Designing a minibinder against an ATP-cone domain-containing protein from Bacillota

Target sequence: MNDLTKILFDYFKDNDIDPNKVANIIEDAKINVLDEMFGEEGEWVLKKLGSVESFDKEKIFHSIAQTSDSSGAKMNASDVNIIVEDVLKKMKSIKRNVYPTTEIRGYVEEALKEEGYGKVLEAYKNI

Starting binder sequence: MKWLEEYGFDENSYDPEKAKKKYYKKLLKEGKVKNKKEFEEYSKEDNWYYHQELYKKIKNGEKLEDLLY

Computed backbone of the complex, before any changes:
């Protein structure tokens, strides 16, 4: 057992943490630690496999544009940019600068729903 | 790959001028534009240039999954 694992185990044991909540607690701690380490210059994305990269809003655009083309409810570039701006506004309202990819995807889903793109939303969820 | 063919991109090579000509011919055949003036107007609001940039990155070796959220 490495030093960090022992520290975490002792903490969870000493505080009677429900084992079913441990994964979410550790995920939140991971995000907040990375935010302290990276977040003073720019915005960052935590990928599913653990790497951190600079945030690129064009990746949001590409995801929506490709999804809308395949859904049969094609959005033009102006429509897609409205969704991108909605996501950017949501991200700026958060007190941190490191975002899991799943969180960004959630903001895209919320924006698609709010702007009335239900067919594109359902296609996007299946990616 | 459906989106490649829709926008005139060749899976084997990257030639944006050739792709644009193919896309124009495709849109003419589908009845979405009648001439080059309509094509210019149509292409201003479609995603062709964004798909061109995405395709360029893929042909340069980037993985599609790394280019999307």
């Amino acid at each position: 057992m490495n030093d960090l694992t022992k520290i975490l185990f002792d903490y969870f044991k000493d505080n009677d943490i429900d084992p079913n909540k441990v994964a979410n607690i550790i995920e939140d701690a991971k995000i907040n630690v990375l935010d302290e380490m990276f977040g003073e210059e720019g915005e960052w994305v935590l990928k599913k496999l653990g790497s951190v990269e600079s945030f690129d809003k064009e990746k949001i655009f590409h995801s929506i544009a490709q999804t809308s083309d395949s859904s049969g409810a094609k959005m033009n570039a102006s429509d897609v940019n409205i969704i991108v701006e909605d996501v950017l506004k949501k991200m700026k309202s958060i007190k941190r600068n490191v975002y899991p990819t799943t969180e960004i995807r959630g903001y895209v889903e919320e924006a698609l729903k709010e702007e009335g793109y239900g067919k594109v939303l359902e296609a996007y969820k299946n990616i | 790959m459906k989106w490649l063919e829709e926008y005139g991109f060749d899976e084997n090579s990257y030639d944006p001028e050739k792709a644009k000509k193919k896309y124009y011919k495709k849109l003419l055949k589908e009845g979405k534009v009648k001439n080059k003036k309509e094509f210019e107007e149509y292409s201003k609001e479609d995603n062709w240039y964004y798909h061109q940039e995405l395709y360029k990155k893929i042909k340069n070796g980037e993985k599609l999954e790394d280019l999307l959220y």

All structures and binding outcomes here are computed rather than measured, so experiments might tell a different story.

What happens to binding when the starting binder carries Y69→L? It probably deteriorates. Y69, the binder's last residue, sits in a loop and nestles against the target's V45, F55, K59, I60 and I104. It also hydrogen-bonds to the backbone of target D56, while its own backbone bonds to target S63 and R105. Leucine lacks both the ring and the hydroxyl, which may be why this variant has no reliably predicted placement. The starting design remains the current lead.

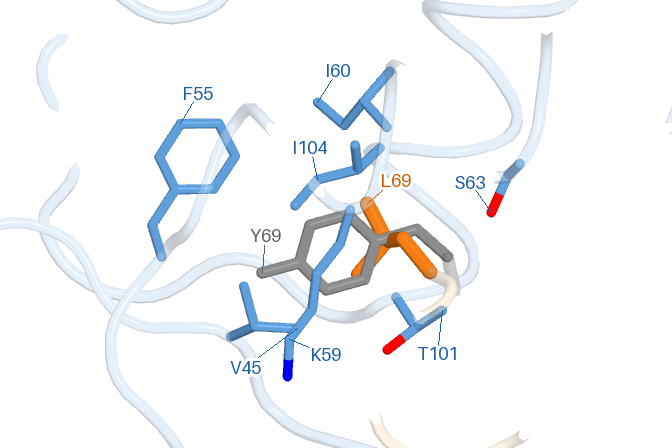
Y69→L near target V45, F55, K59, I60 and I104, with the old side chain in gray, the new one in orange and target residues in blue. Here and below, any dashes link polar atoms that lie close in one sampled model; some don't hold up in repeat predictions, and the text doesn't count them.

Suppose someone claims that Y50→K would impair recognition of the target. True? No, recognition is predicted to improve. Y50, in the binder's fourth helix, rests against target F61. Lysine keeps that contact and adds a salt bridge to target E58. The charge pairing probably drives the gain, even though binder E53 now lies near the like-charged E58. This variant becomes the current lead.

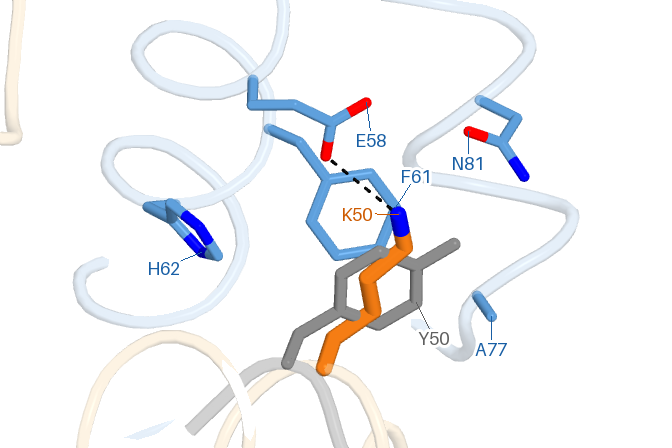
Y50→K with target E58, F61 and H62.

Can I order L64→R without worrying about losing binding? No, binding likely drops sharply. L64 is a binder loop residue with no lasting hold on the target, yet with arginine there, the complex cannot be modelled with confidence. The contacts don't explain this, though leucine might help shape the binder's tail.

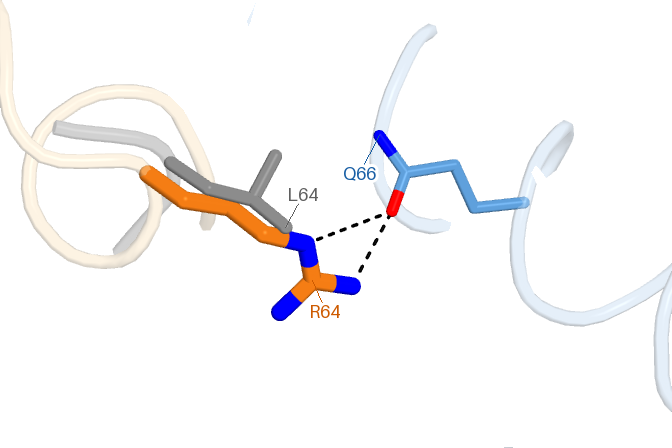
L64→R beside target Q66.

Is the binder worse after E45→P than the current lead? Yes, it is predicted to bind far worse. E45, in the binder's third helix, makes a backbone-to-backbone hydrogen bond with target A77. Proline has no amide hydrogen and constrains the backbone, so it may disrupt that pairing or the helix around it. No dependable docking emerges.

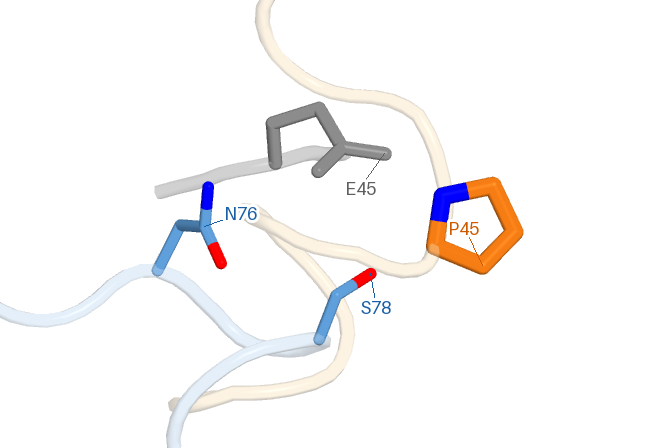
E45→P, laid onto the earlier design's pose, near target N76 and S78.

What does L54→N do to binding? It probably weakens it greatly. L54, in the binder's fourth helix, leans on target H62, and the asparagine variant finds no convincing position on the target. A smaller, polar side chain is presumably a poor replacement for leucine's nonpolar surface against the histidine ring.

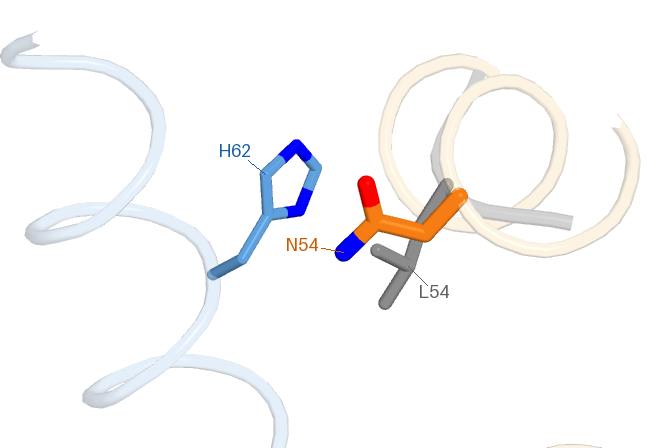
L54→N beside target H62.

Is it true that Y69→T would impair recognition? Yes, and severely, according to the prediction. How this variant would sit is uncertain. Threonine has a hydroxyl, but on a side chain probably too short to reproduce tyrosine's bond to target D56 or fill the space among target V45, F55, I60 and I104.

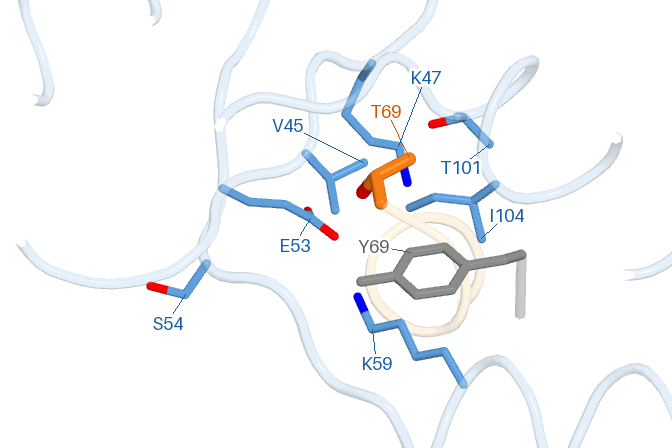
Y69→T, laid onto the earlier design's pose, near target V45, K59, T101 and I104.

Can I order E6→H and expect to keep binding? No, binding likely drops. E6, in the binder's first helix, has no consistent partner on the target, and the histidine variant gives no trustworthy complex. There is no specific lost contact to blame.

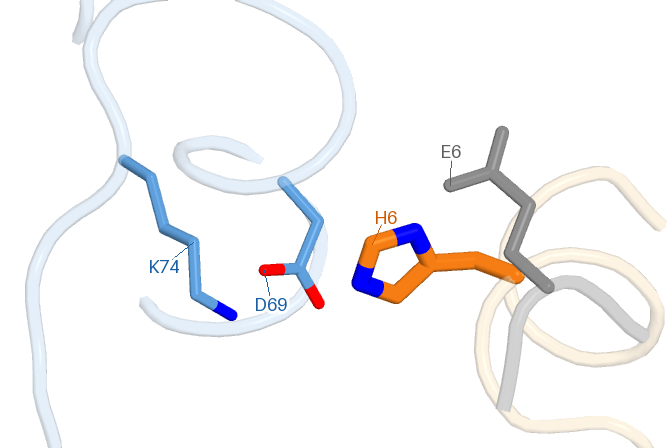
E6→H near target D69 and K74.

Does E6→Y leave a worse binder than the current lead? Yes, it is modelled to bind worse. Where glutamate made no stable contact, tyrosine lies against target K74. Binder D46 gains a salt bridge to that lysine, binder H51 meets target Q66, and binder E53 is no longer close to target E58. These changes look favorable and leave the decline unexplained, a reminder that added contacts need not make a better design.

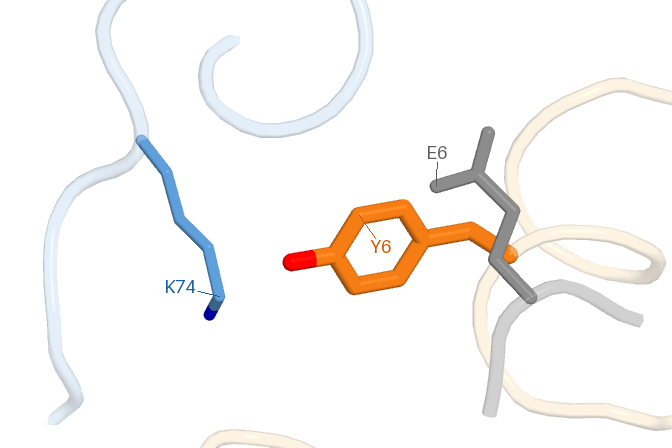
E6→Y beside target K74.

What happens when the binder carries E6→K? Binding probably improves a great deal. Unlike glutamate, lysine presses against target D69 and forms a salt bridge with it, while the backbone of binder D46 gains a hydrogen bond to target K74. Histidine and tyrosine also removed the negative charge without helping, so the benefit seems to come from placing a long, positive side chain near D69. The current lead now carries Y50→K/E6→K.

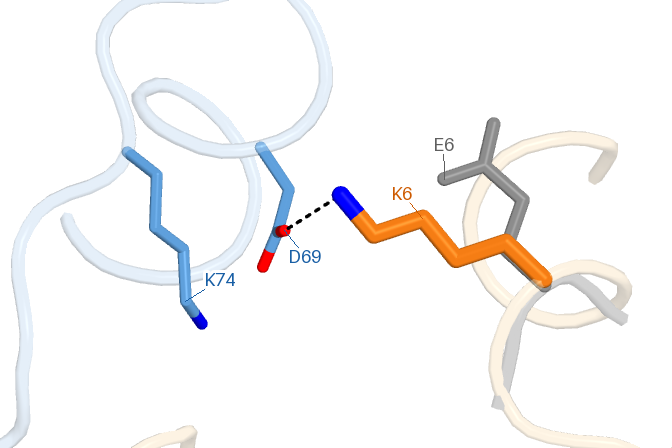
E6→K with target D69 and K74.

Would Y7→F/N47→Q impair recognition? Yes, the prediction is a large loss. Y7, in the binder's first helix, touches target D69 and hydrogen-bonds to it and to target K74. Phenylalanine, lacking the hydroxyl, holds neither. N47, in the binder's fourth helix, contacts target F61 and A77 and bonds to the backbone of target M75. The longer glutamine keeps A77, gives up the others and bonds to target N81.

Binder K50 gains packing against target E58, but binder E45 loses its bonds to target A77 and S78, and binder D46 its bond to target K74. Either substitution, or both, could be responsible.

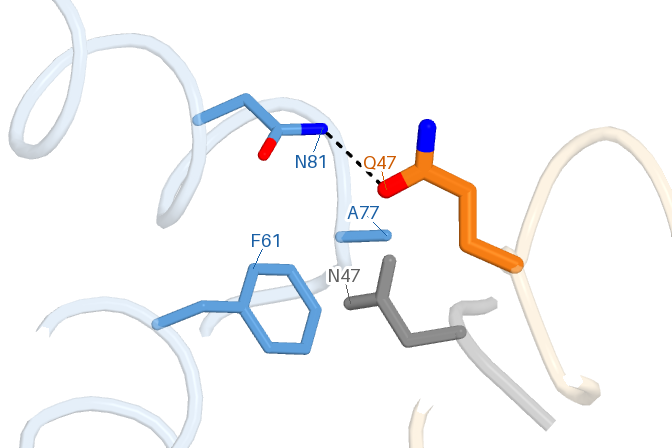
N47→Q, with the old binder laid onto the new pose, near target F61, A77 and N81.

Is L68→H safe to order? No, binding likely falls steeply. L68, in the loop ending the binder, fits against target H62 and S63. Histidine is flatter and more polar, and may suit that spot poorly, although the variant's placement is too uncertain to show how.

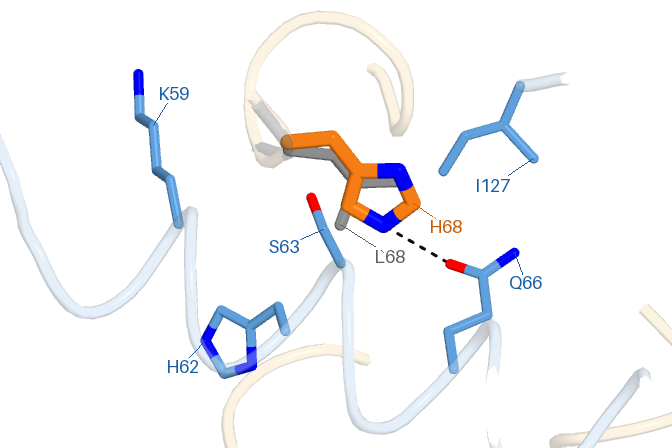
L68→H near target K59, H62, S63 and Q66.

Is the binder worse off after N47→L/Q52→L? No, it is predicted to bind better. Leucine at binder position 47 gives up asparagine's bond to target M75, but keeps target F61 and A77 and adds A65 and N76, a largely nonpolar patch that should suit it. Position 52, also in the fourth helix, stays out of regular contact before and after.

The gain comes despite the loss of binder K6's salt bridge to target D69, binder Y7's bond to target K74 and binder E45's bond to target S78. The contacts point toward L47, but neither substitution is tested alone. Both join the current lead.

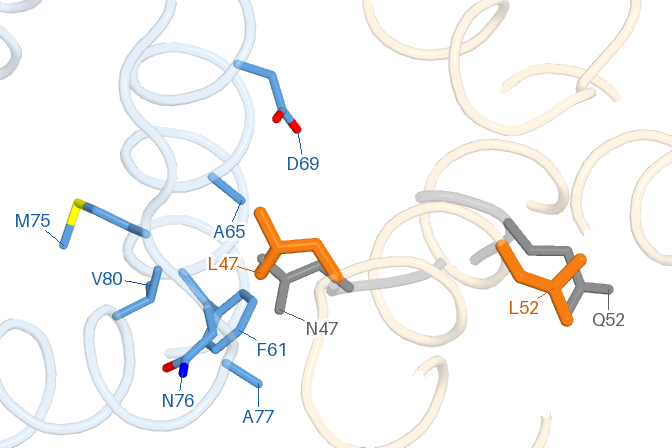
N47→L/Q52→L, with target F61, A65, M75, N76 and A77.

What becomes of binding with E45→L? It probably stays about level. Leucine preserves the backbone hydrogen bond that glutamate made with target A77, suggesting that the main chain matters more here than the charge. The substitution is not carried forward.

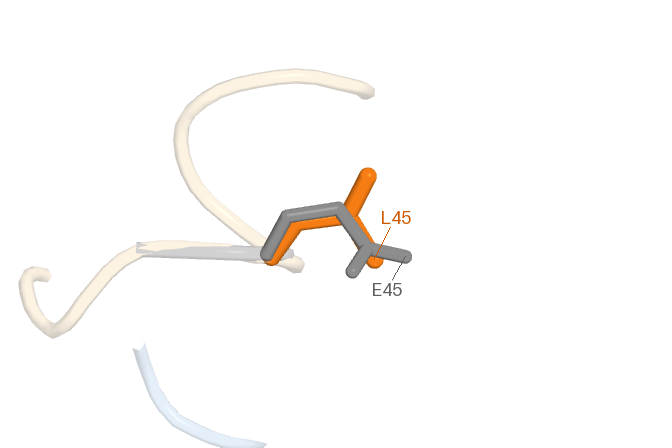
E45→L, with no target residue close enough to be drawn.

True or false: K44→N/Y69→M would impair recognition? True, it is expected to suffer badly, and no credible complex is predicted. K44, in the binder's third helix, only grazes target A77. Y69 has its extensive contacts, now including a backbone bond to target Y124, and methionine offers neither ring nor hydroxyl. Earlier variants make Y69→M the likelier cause, but K44→N cannot be cleared.

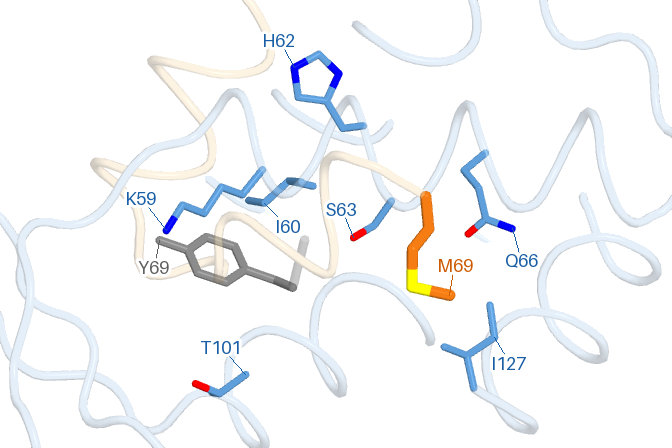
Y69→M, laid onto the earlier design's pose, near target K59, I60, S63 and T101.

Can I order H51→F without risking binding? No, binding likely drops a long way. H51, in the binder's fourth helix, sits against target A65 and hydrogen-bonds to target D69. The phenylalanine variant has no well-defined docking. Its ring cannot make that bond, and would plausibly leave a nonpolar face beside the charged aspartate.

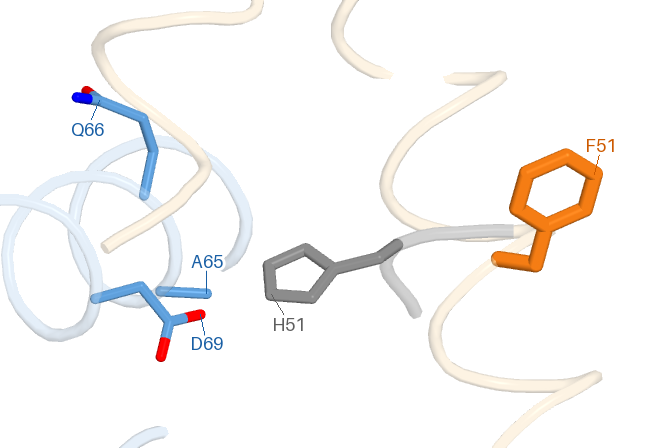
H51→F, laid onto the earlier design's pose, near target A65, Q66 and D69.

Does the binder do worse with L47→I than the current lead? Yes, far worse in the prediction. Isoleucine touches the same target residues as leucine, F61, A65, N76 and A77, and the only contact lost is between binder W3 and target D69. That hardly explains so large a drop. Branching next to the backbone may fit this helix or the patch less well.

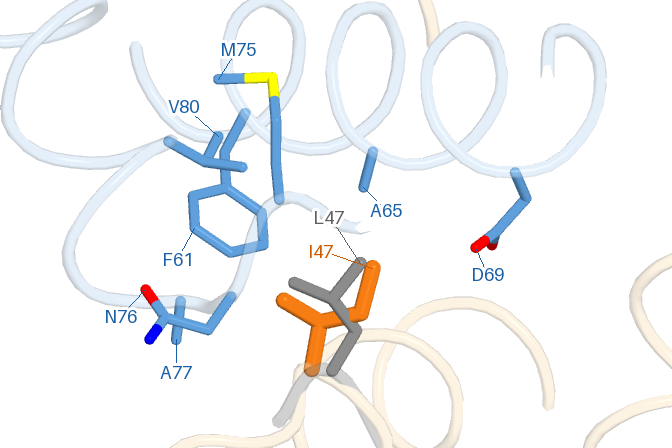
L47→I with target F61, A65, N76 and A77.

How does binding respond to E45→I? It probably holds about steady. The backbone bond to target A77 survives and isoleucine adds contact with target N76, while binder Y69 loses its bond to target Y124. This position again appears tolerant as long as the backbone pairing is intact, and the current lead keeps its glutamate.

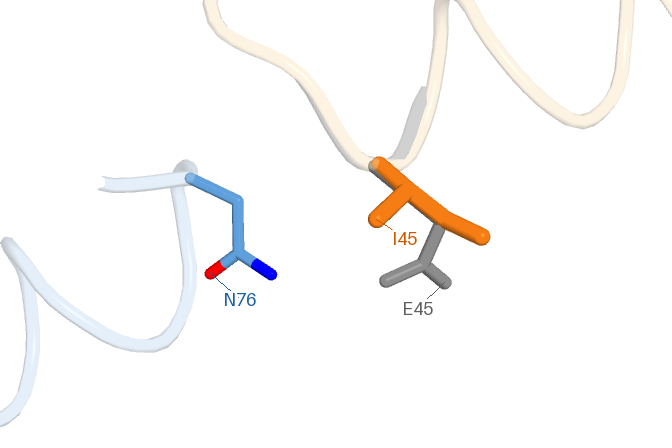
E45→I beside target N76.

Would recognition be impaired by Y69→N? Yes, heavily, by the model's account, and the variant cannot be placed with any certainty. Asparagine can form hydrogen bonds, but it probably lacks the reach for target D56 and the bulk to cover target V45, F55, I60 and I104 as tyrosine does.

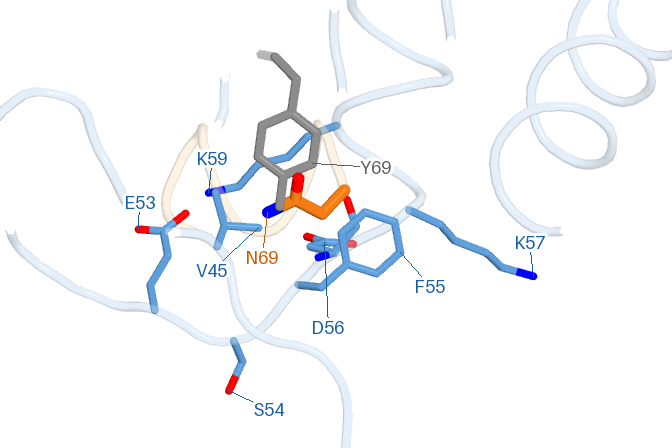
Y69→N, laid onto the earlier design's pose, near target V45, F55, D56 and K59.

The best design overall carries E6→K/N47→L/Y50→K/Q52→L. It is predicted to bind far better than the starting binder, with a confidently modelled interface.

Final binder sequence: MKWLEKYGFDENSYDPEKAKKKYYKKLLKEGKVKNKKEFEEYSKEDLWYKHLELYKKIKNGEKLEDLLY

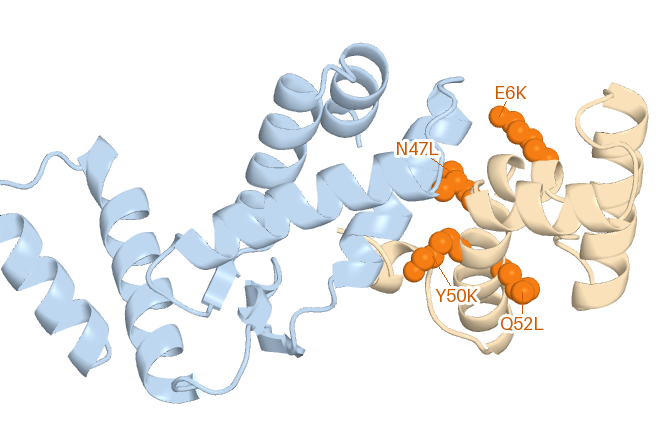
The whole final complex, with the target in pale blue, the binder in pale orange and the side chains that differ from the start as orange spheres.

So what does this target want? The predictions favor a tyrosine at binder position 69, combining a large ring with a hydrogen-bonding tip, as every variant that replaces it fares worse. They favor leucines at binder positions 54 and 68 against target H62, and at 47 on the patch around target F61, A65 and A77.

The target's acidic residues appear to want positive or hydrogen-bonding partners. Binder K50 pairs with target E58, while binder K6, Y7 and H51 gather around target D69, with binder W3 packed alongside. In the final model K6 bonds to that aspartate's backbone, so its value may not rest on a salt bridge alone. Main-chain bonds also contribute, from binder E45 to target A77 and from binder D66 to target K59.

On the binder, the predictions argue against proline at 45, isoleucine at 47, phenylalanine at 51, histidine or tyrosine at 6, and polar replacements for L54 or L68. They also warn against arginine at 64, even though the leucine there has no lasting contact with the target.